Researcher: The target is a sunflower (Helianthus annuus) reverse transcriptase zinc-binding domain-containing protein, possibly just one domain of it.

Target sequence: MATPKLNLLIWRAFNEKLPTAKALRRRGVQIASEVCKVCGLSSESAKHVFVHCPFARLVWIQIWLWLKIPTRNHMESLKERMLDRRDWSRKKAKVIFAIYLSTTWNLWKNRNNKVFNSATTEVNKLLEEIKEETFDWISRRSKLQGVTWHEWRSFSVLDV

Starting minibinder, 90 residues: MSEIKLFILKMLMSSIKELLSSSSISSEEKEEIIRDAQVVVYILREYSGGKVSESLLRKFLSAVAAAVKYQNDEDKKRVFDIQDEFLKLV

A model of the two together, with the target as the first chain:
């Protein structure tokens, strides 16, 4: 499920090895501003990009609404989110982990696109990309054969 | 503004009001209020079609910061009054 690129991204995020504006300034790299280019409201750290940025929070809230799980969340770190199993079945936990991986990856891609191409991805477009990417990943699994796009898009596919 | 964005906006504003109305607010809850307020501002800036001015958005963030810092009824009321104004505009 996870690609080497995705595994490396997650490892870098957990270990604060991503080249965010705050990390570069802390290392003495000359940059004009450490303010997050996506939201304009706070310093860009890895935790900001993936968790605390208003754009990221809006994405995560809508992911949780899609998955039909509570949107109030006391998990302040990406690591806590990725390791959360709650009382989900093994199958459901693996699916949610894959969706969280895709969400993390797409938040980073959106940040890079804004930073390097001055482009923005609208929240609804990013959510659609996450749903499509994870549908592609899940449809390749024999244990979830026969899941339709309609069922996936409404997240009506798993008992728990 | 879409129905889902409006739902999230109202949910976040309700959460801010609930937390500010508590008799004590933990450090974690103070951070949550500030971050929820930033999402409220982001939604209104991006999805209100220009109906909410930048001046009012800045006033909201300032009012929330004061309410969290000083935790008195006057600062909290200022937050709630601005929330009501947001609902009239969208």
């Amino acid at each position: 499920m996870a690609t080497p690129k995705l595994n490396l991204l997650i490892w870098r995020a957990f270990n604060e090895k991503l080249p965010t504006a705050k990390a570069l300034r802390r290392r003495g790299v000359q940059i004009a501003s450490e303010v997050c280019k996506v939201c304009g409201l706070s310093s860009e750290s890895a935790k900001h990009v993936f968790v605390h940025c208003p754009f990221a929070r809006l994405v995560w809230i809508q992911i949780w609404l899609w998955l039909k799980i509570p949107t109030r969340n006391h998990m302040e770190s990406l690591k806590e989110r990725m390791l959360d199993r709650r009382d989900w079945s093994r199958k459901k936990a693996k699916v949610i982990f894959a969706i969280y991986l895709s969400t993390t990856w797409n938040l980073w891609k959106n940040r890079n696109n804004k930073v390097f191409n001055s482009a923005t991805t609208e929240v609804n477009k990013l959510l659609e990309e996450i749903k499509e990417e994870t549908f592609d990943w899940i449809s390749r699994r024999s244990k979830l054969q026969g899941v339709t796009w309609h069922e996936w898009r409404s997240f009506s596919v798993l008992d728990v | 503004m879409s129905e889902i964005k409006l739902f999230i906006l109202k949910m976040l504003m309700s959460s801010i009001k609930e937390l500010l109305s508590s008799s004590s607010i933990s450090s974690e809850e103070k951070e949550e209020i500030i971050r929820d307020a930033q999402v409220v501002v982001y939604i209104l800036r991006e999805y209100s079609g220009g109906k909410v001015s930048e001046s009012l958005l800045r006033k909201f963030l300032s009012a929330v910061a004061a309410a969290v810092k000083y935790q008195n009824d006057e600062d909290k009321k200022r937050v709630f009054d601005i929330q009501d104004e947001f609902l009239k505009l969208v």

How does it sit?

Modeller: Every structure and effect on binding here is a model's prediction, with no assay behind it. Binder helix 1 lays Ile4, Phe7, Ile8 and Leu12 along the target's Leu58, Ile61, Gln62 and Leu65, while its Lys5 hydrogen-bonds to target Asn124. On helix 2, Val39, Tyr42 and Ile43 cover the target's Pro54, Phe55 and Leu58. Binder Arg35 engages target His52 and Glu76, binder Asp36 pairs with target Arg57, and binder Tyr47 hydrogen-bonds to target Glu122.

Researcher: What do L12M and Y42F do in the first trial?

Modeller: They are predicted to be beneficial, and both enter the incumbent, the best design so far. Binder Phe42 keeps tyrosine's packing on target Pro54, Phe55 and Leu58 and adds Cys39. Met12 only grazes target Arg57 and Ile61. Dropping the hydroxyl may suit this nonpolar patch, though neither edit is isolated.

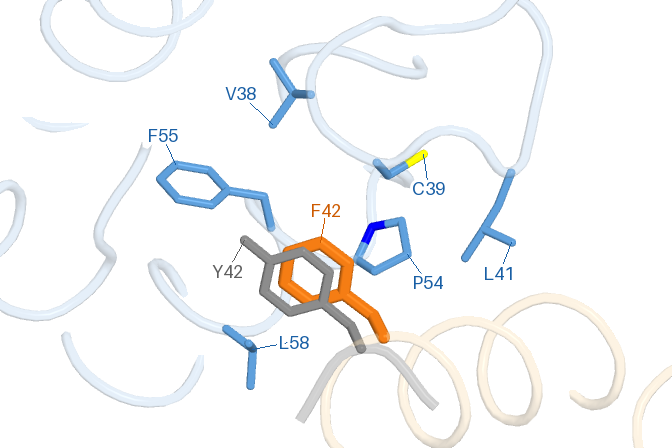
Y42F beside target Cys39, Pro54, Phe55 and Leu58, with the old side chain gray, the new one orange and target residues blue. In every panel, a dashed line is a polar contact in that particular model; the text counts only contacts that most of the models share.

Researcher: What about F42Y with Y47L?

Modeller: That pair is predicted to be deleterious. The restored binder Tyr42 touches the same target residues as phenylalanine, but Leu47 cannot hydrogen-bond to target Glu122 and merely brushes Leu58. That lost bond is a plausible cost.

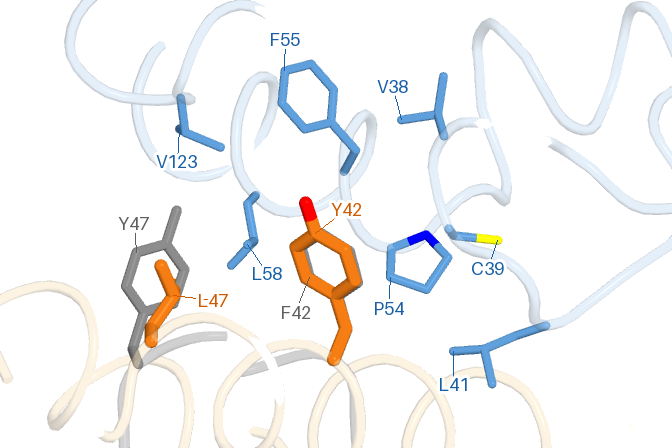
F42Y and Y47L near target Pro54, Phe55, Leu58 and Val123.

Researcher: And I4V with R45M?

Modeller: This trial is predicted to be neutral, so the incumbent stays. The shorter binder Val4 keeps target Gln62 but loses Leu65. Met45, like the arginine, hardly meets target Cys39 and Leu41. Both positions seem to allow some variation.

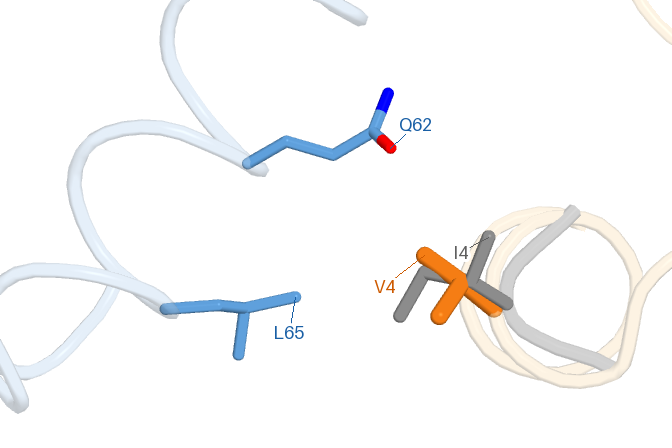
I4V beside target Gln62 and Leu65.

Researcher: How do R45I and Y47V fare?

Modeller: They are predicted to be strongly deleterious. Neither new side chain holds a steady contact. The bond to target Glu122 disappears, as do those from binder Lys5 to target Asn124 and binder Arg35 to target His52. Both replacements are beta-branched, which helices tend to disfavor, so helix 2 may also suffer.

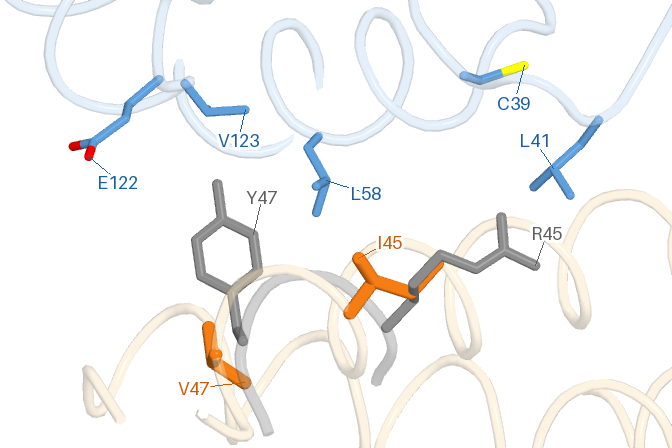
Y47V and R45I with target Cys39, Leu41, Leu58 and Glu122.

Researcher: Suppose the edits are Q38N and F42M.

Modeller: The combination is predicted to be strongly deleterious, with no reliable placement of the binder. In the incumbent, binder Gln38 rests on target Leu41 and hydrogen-bonds to target Ser42, while binder Phe42 covers the nonpolar patch. Asparagine may fall short, and methionine lacks the flat ring, but these are inferences.

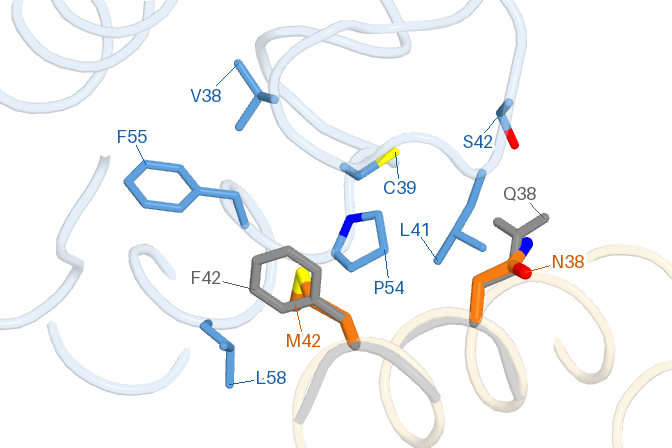
F42M and Q38N laid onto the earlier design's pose, near target Leu41, Ser42, Pro54 and Phe55.

Researcher: What happens with R35S and R45I?

Modeller: Together they are predicted to be strongly deleterious. Binder Arg35 packs against and hydrogen-bonds to target His52, has a backbone hydrogen bond with Arg57, and pairs with Glu76. Serine bonds to target Arg57 and His74 instead, leaving His52 and Glu76. Binder Ile45 finds no lasting contact, and binder Gln38 and Val41 come off target Leu41. Either edit could be responsible.

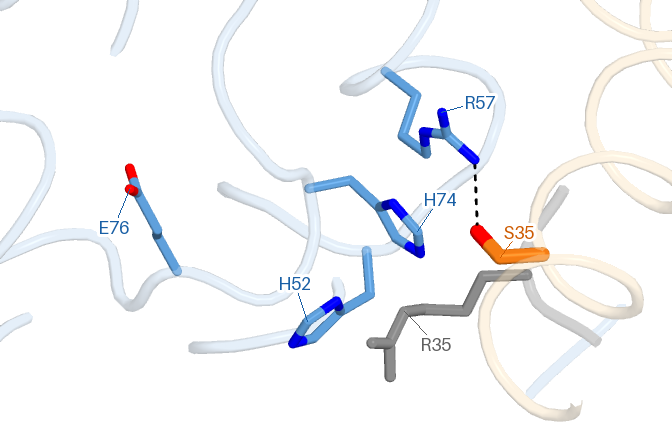
R35S among target His52, Arg57, His74 and Glu76.

Researcher: And R35Q with D36E?

Modeller: This trial is predicted to be deleterious. Binder Gln35 preserves the contacts with target His52, but has no charge to offer Glu76. Binder Glu36 keeps aspartate's charge, yet scarcely reaches target Arg57 and loses the salt bridge. Geometry apparently matters along with charge.

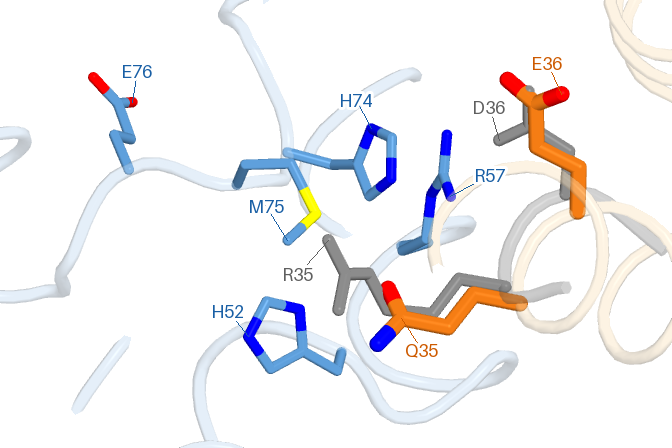
R35Q and D36E near target His52, Arg57 and Glu76.

Researcher: What comes of R35K and R45E?

Modeller: They are predicted to be strongly deleterious, and no convincing complex emerges. Lysine at binder position 35 stays positive but lacks the flat guanidinium group that may suit target His52. Glu45 reverses a charge at the rim, near target Cys39 and Leu41. Without a dependable pose, the cause remains open.

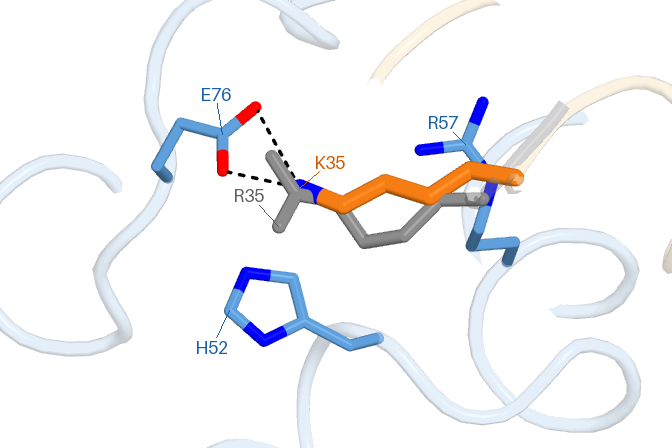
R35K with target His52, Arg57 and Glu76.

Researcher: How about I4Y and D36Q?

Modeller: The pair is predicted to be neutral and is not kept. Binder Tyr4 only skims target Gln62 and leaves Leu65, while uncharged Gln36 gives up the salt bridge to target Arg57. Binder Arg35 also loses its hydrogen bond to target His52 and its pairing with Glu76. The contacts do not explain why this costs so little, but they caution against calling any of those bonds essential.

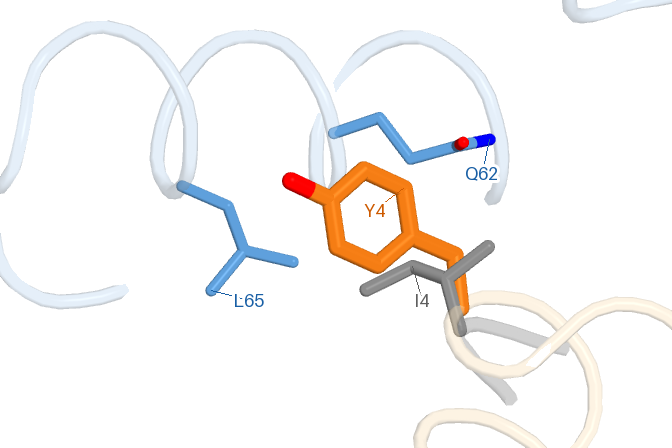
I4Y beside target Gln62 and Leu65.

Researcher: What is the result of I8E with Y47D?

Modeller: It is predicted to be strongly deleterious. Binder Glu8 stays on target Leu58 and hydrogen-bonds to Gln62, but loses isoleucine's contact with Ile61. Asp47 loses the bond to target Glu122, and binder Ile4 and Lys5 lose their contacts too. One acid against a hydrophobic surface and another near a glutamate are both likely liabilities.

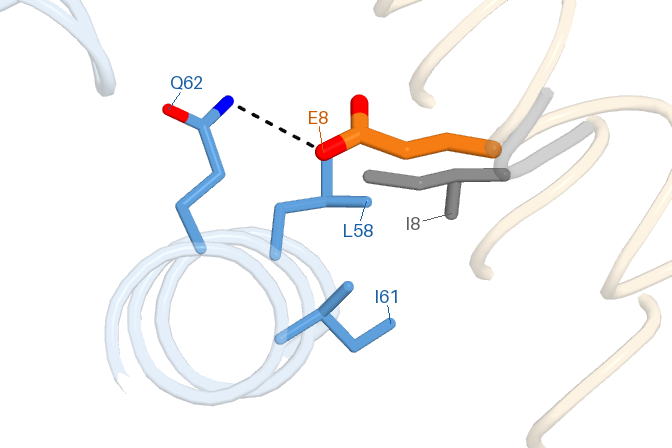
I8E against target Leu58, Ile61 and Gln62.

Researcher: And V39I with F42P?

Modeller: These are predicted to be strongly deleterious, leaving the binder's position uncertain. Ile39 adds bulk where valine meets target Pro54 and Arg57. Proline removes the aromatic ring from the nonpolar patch and cannot donate a backbone hydrogen bond, so it may distort binder helix 2.

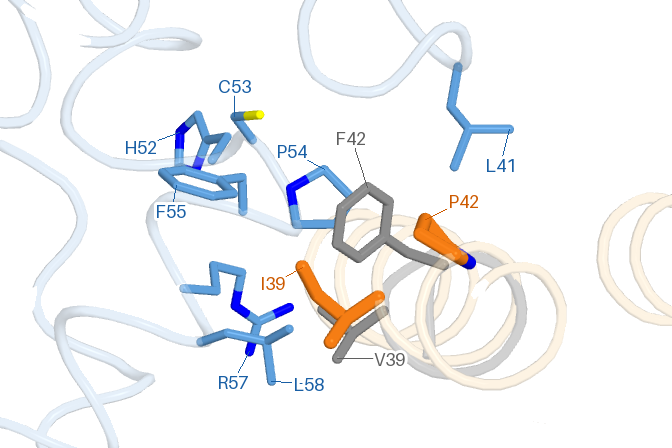
F42P and V39I laid onto the earlier design's pose, near target Pro54, Phe55, Arg57 and Leu58.

Researcher: What follows from V39D and V41W?

Modeller: The trial is predicted to be strongly deleterious, and the binder docks differently. Its Asp39 leaves target Pro54 and Arg57 to rest on target Leu9 and form a salt bridge with target Arg12. Binder Trp41 has no consistent partner, whereas the valine touches target Leu41. The added charge or bulk may disfavor the original site.

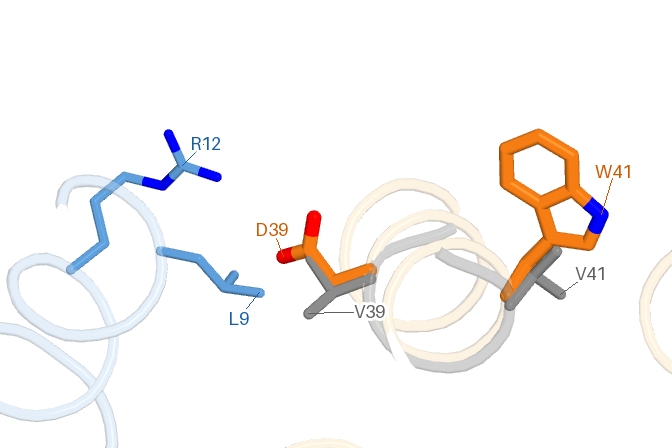
V39D and V41W with target Leu9 and Arg12, the old binder laid onto the new pose.

Researcher: How do I4W and R35H compare with the incumbent?

Modeller: They are predicted to be strongly deleterious. Binder Trp4 trades target Leu65 for Val123 and Asn124, and binder Lys5 loses its bond to Asn124, perhaps crowded out by the large ring. His35 retains target His52 and packs against Arg57, but loses Glu76. The blame cannot be divided.

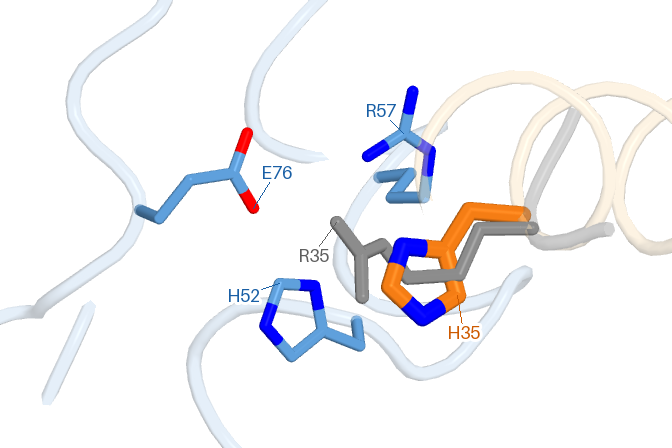
R35H among target His52, Arg57 and Glu76.

Researcher: What about R35M and V39I?

Modeller: That combination is predicted to be deleterious. Binder Met35 lies against target His52, His74 and Met75, but gives up the hydrogen bond to His52 and the salt bridge to Glu76. Ile39 adds target Leu58 to valine's contacts. The extra packing apparently does not make up for what is lost.

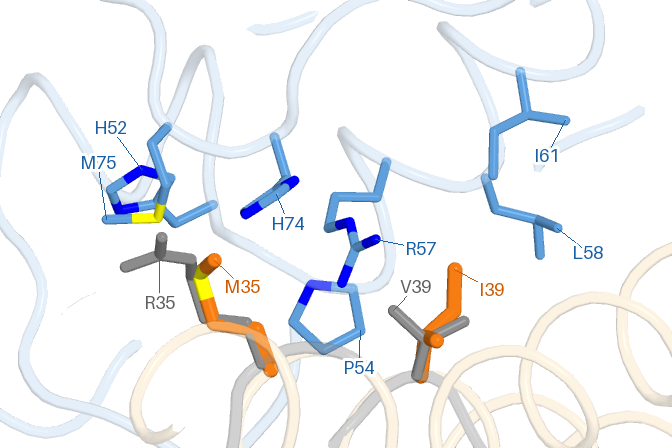
R35M and V39I near target His52, Pro54, Arg57, Leu58, His74 and Met75.

Researcher: And V39F with R45K?

Modeller: They are predicted to be deleterious. Binder Phe39 extends beyond target Pro54 and Arg57 to Leu58 and Ile61, while Lys45 loses arginine's faint contacts. On helix 1, Ile4, Lys5 and Ile8 lose target Gln62, Asn124 and Leu58 respectively. The ring may be nudging that helix aside.

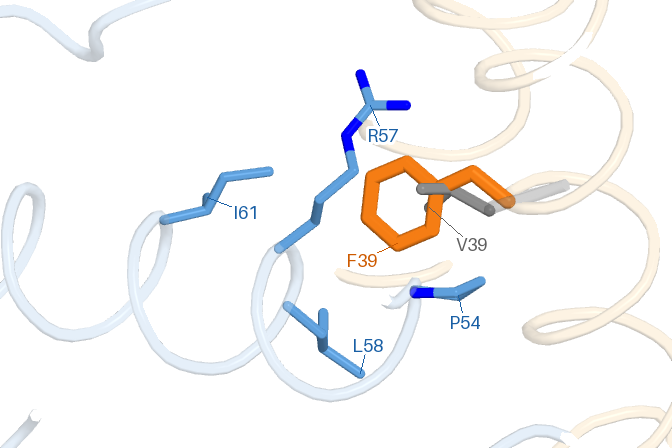
V39F against target Pro54, Arg57, Leu58 and Ile61.

Researcher: What do Q38I and V39I give?

Modeller: The outcome is predicted to be strongly deleterious, without a trustworthy pose. Binder Ile38 has no amide to bond with target Ser42, and Ile39 again enlarges the side chain facing target Pro54 and Arg57. Since V39I still docks when paired with R35M, losing the glutamine is a reasonable suspect.

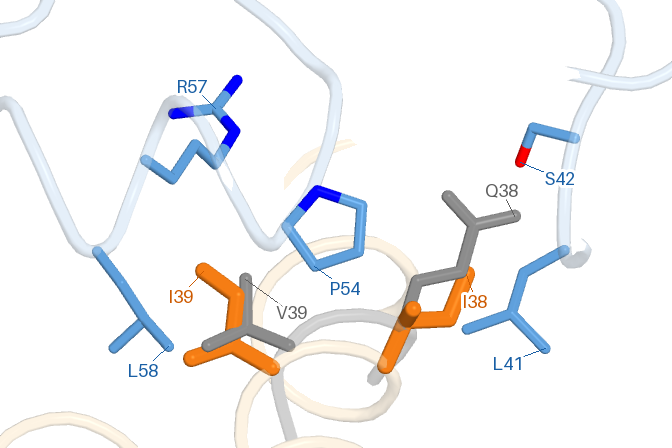
V39I and Q38I laid onto the earlier design's pose, near target Leu41, Ser42, Pro54 and Arg57.

Researcher: How do M12F and V39S turn out?

Modeller: They are predicted to be beneficial, and both join the incumbent. Binder Phe12 packs against target Arg57 and Ile61, which methionine only grazes. Ser39 exchanges valine's packing for a hydrogen bond to Arg57, while binder Arg35 loses its salt bridge to target Glu76. The edits may be complementary, with a ring covering the arginine's nonpolar stem and a hydroxyl supplying a polar partner.

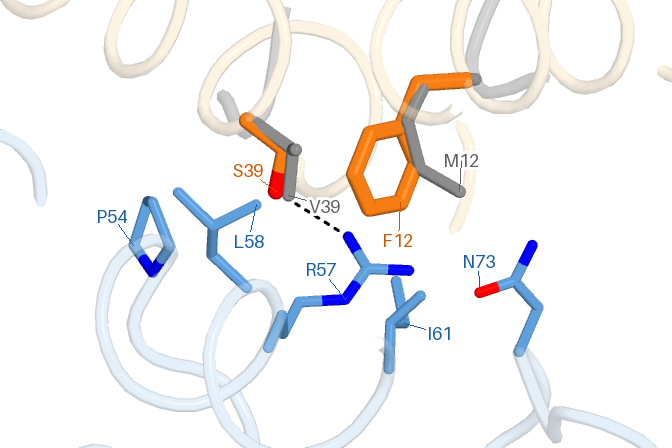
V39S and M12F near target Pro54, Arg57, Leu58 and Ile61.

Researcher: Which design is best overall?

Modeller: That incumbent, which differs from the start by L12F, V39S and Y42F. It is predicted to be a large improvement, and its interface is modelled with confidence.

Final sequence: MSEIKLFILKMFMSSIKELLSSSSISSEEKEEIIRDAQSVVFILREYSGGKVSESLLRKFLSAVAAAVKYQNDEDKKRVFDIQDEFLKLV

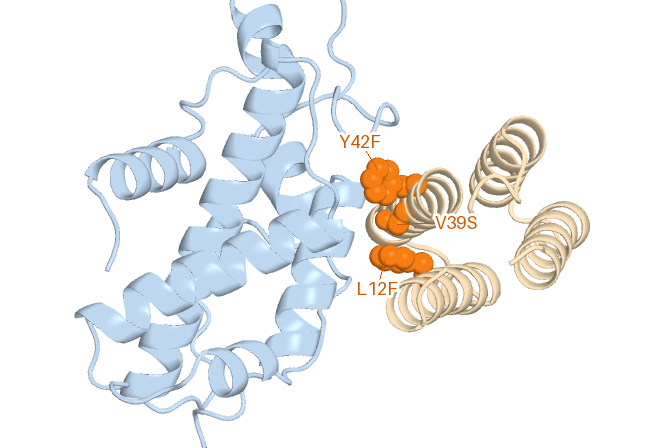
The whole final complex, with the target pale blue, the binder pale orange and side chains that differ from the start as orange spheres.

Researcher: What does this target want from a binder?

Modeller: The predictions favor a hydrophobic center with polar edges, though paired edits leave individual contributions uncertain. Binder Phe42 covers target Cys39, Pro54, Phe55 and Leu58, while binder Ile8, Phe12 and Ile43 cover the stretch around target Arg57, Leu58 and Ile61. At binder position 39, they favor a small, uncharged hydrogen-bonding residue facing target Arg57.

Around that center, they favor keeping binder Arg35 against target His52, Gln38 by target Leu41 and Ser42, Tyr47 by target Glu122, and Lys5 by target Asn124. Every trial replacing Arg35, Gln38 or Tyr47 fares worse. Binder positions 4, 36 and 45 allow some substitutions, without predicted gain.

They disfavor combinations that put acids at binder positions 8, 39 or 47, larger hydrophobic residues at 39, tryptophan at 4 or 41, isoleucine or glutamate at 45, or a nonaromatic residue at 42.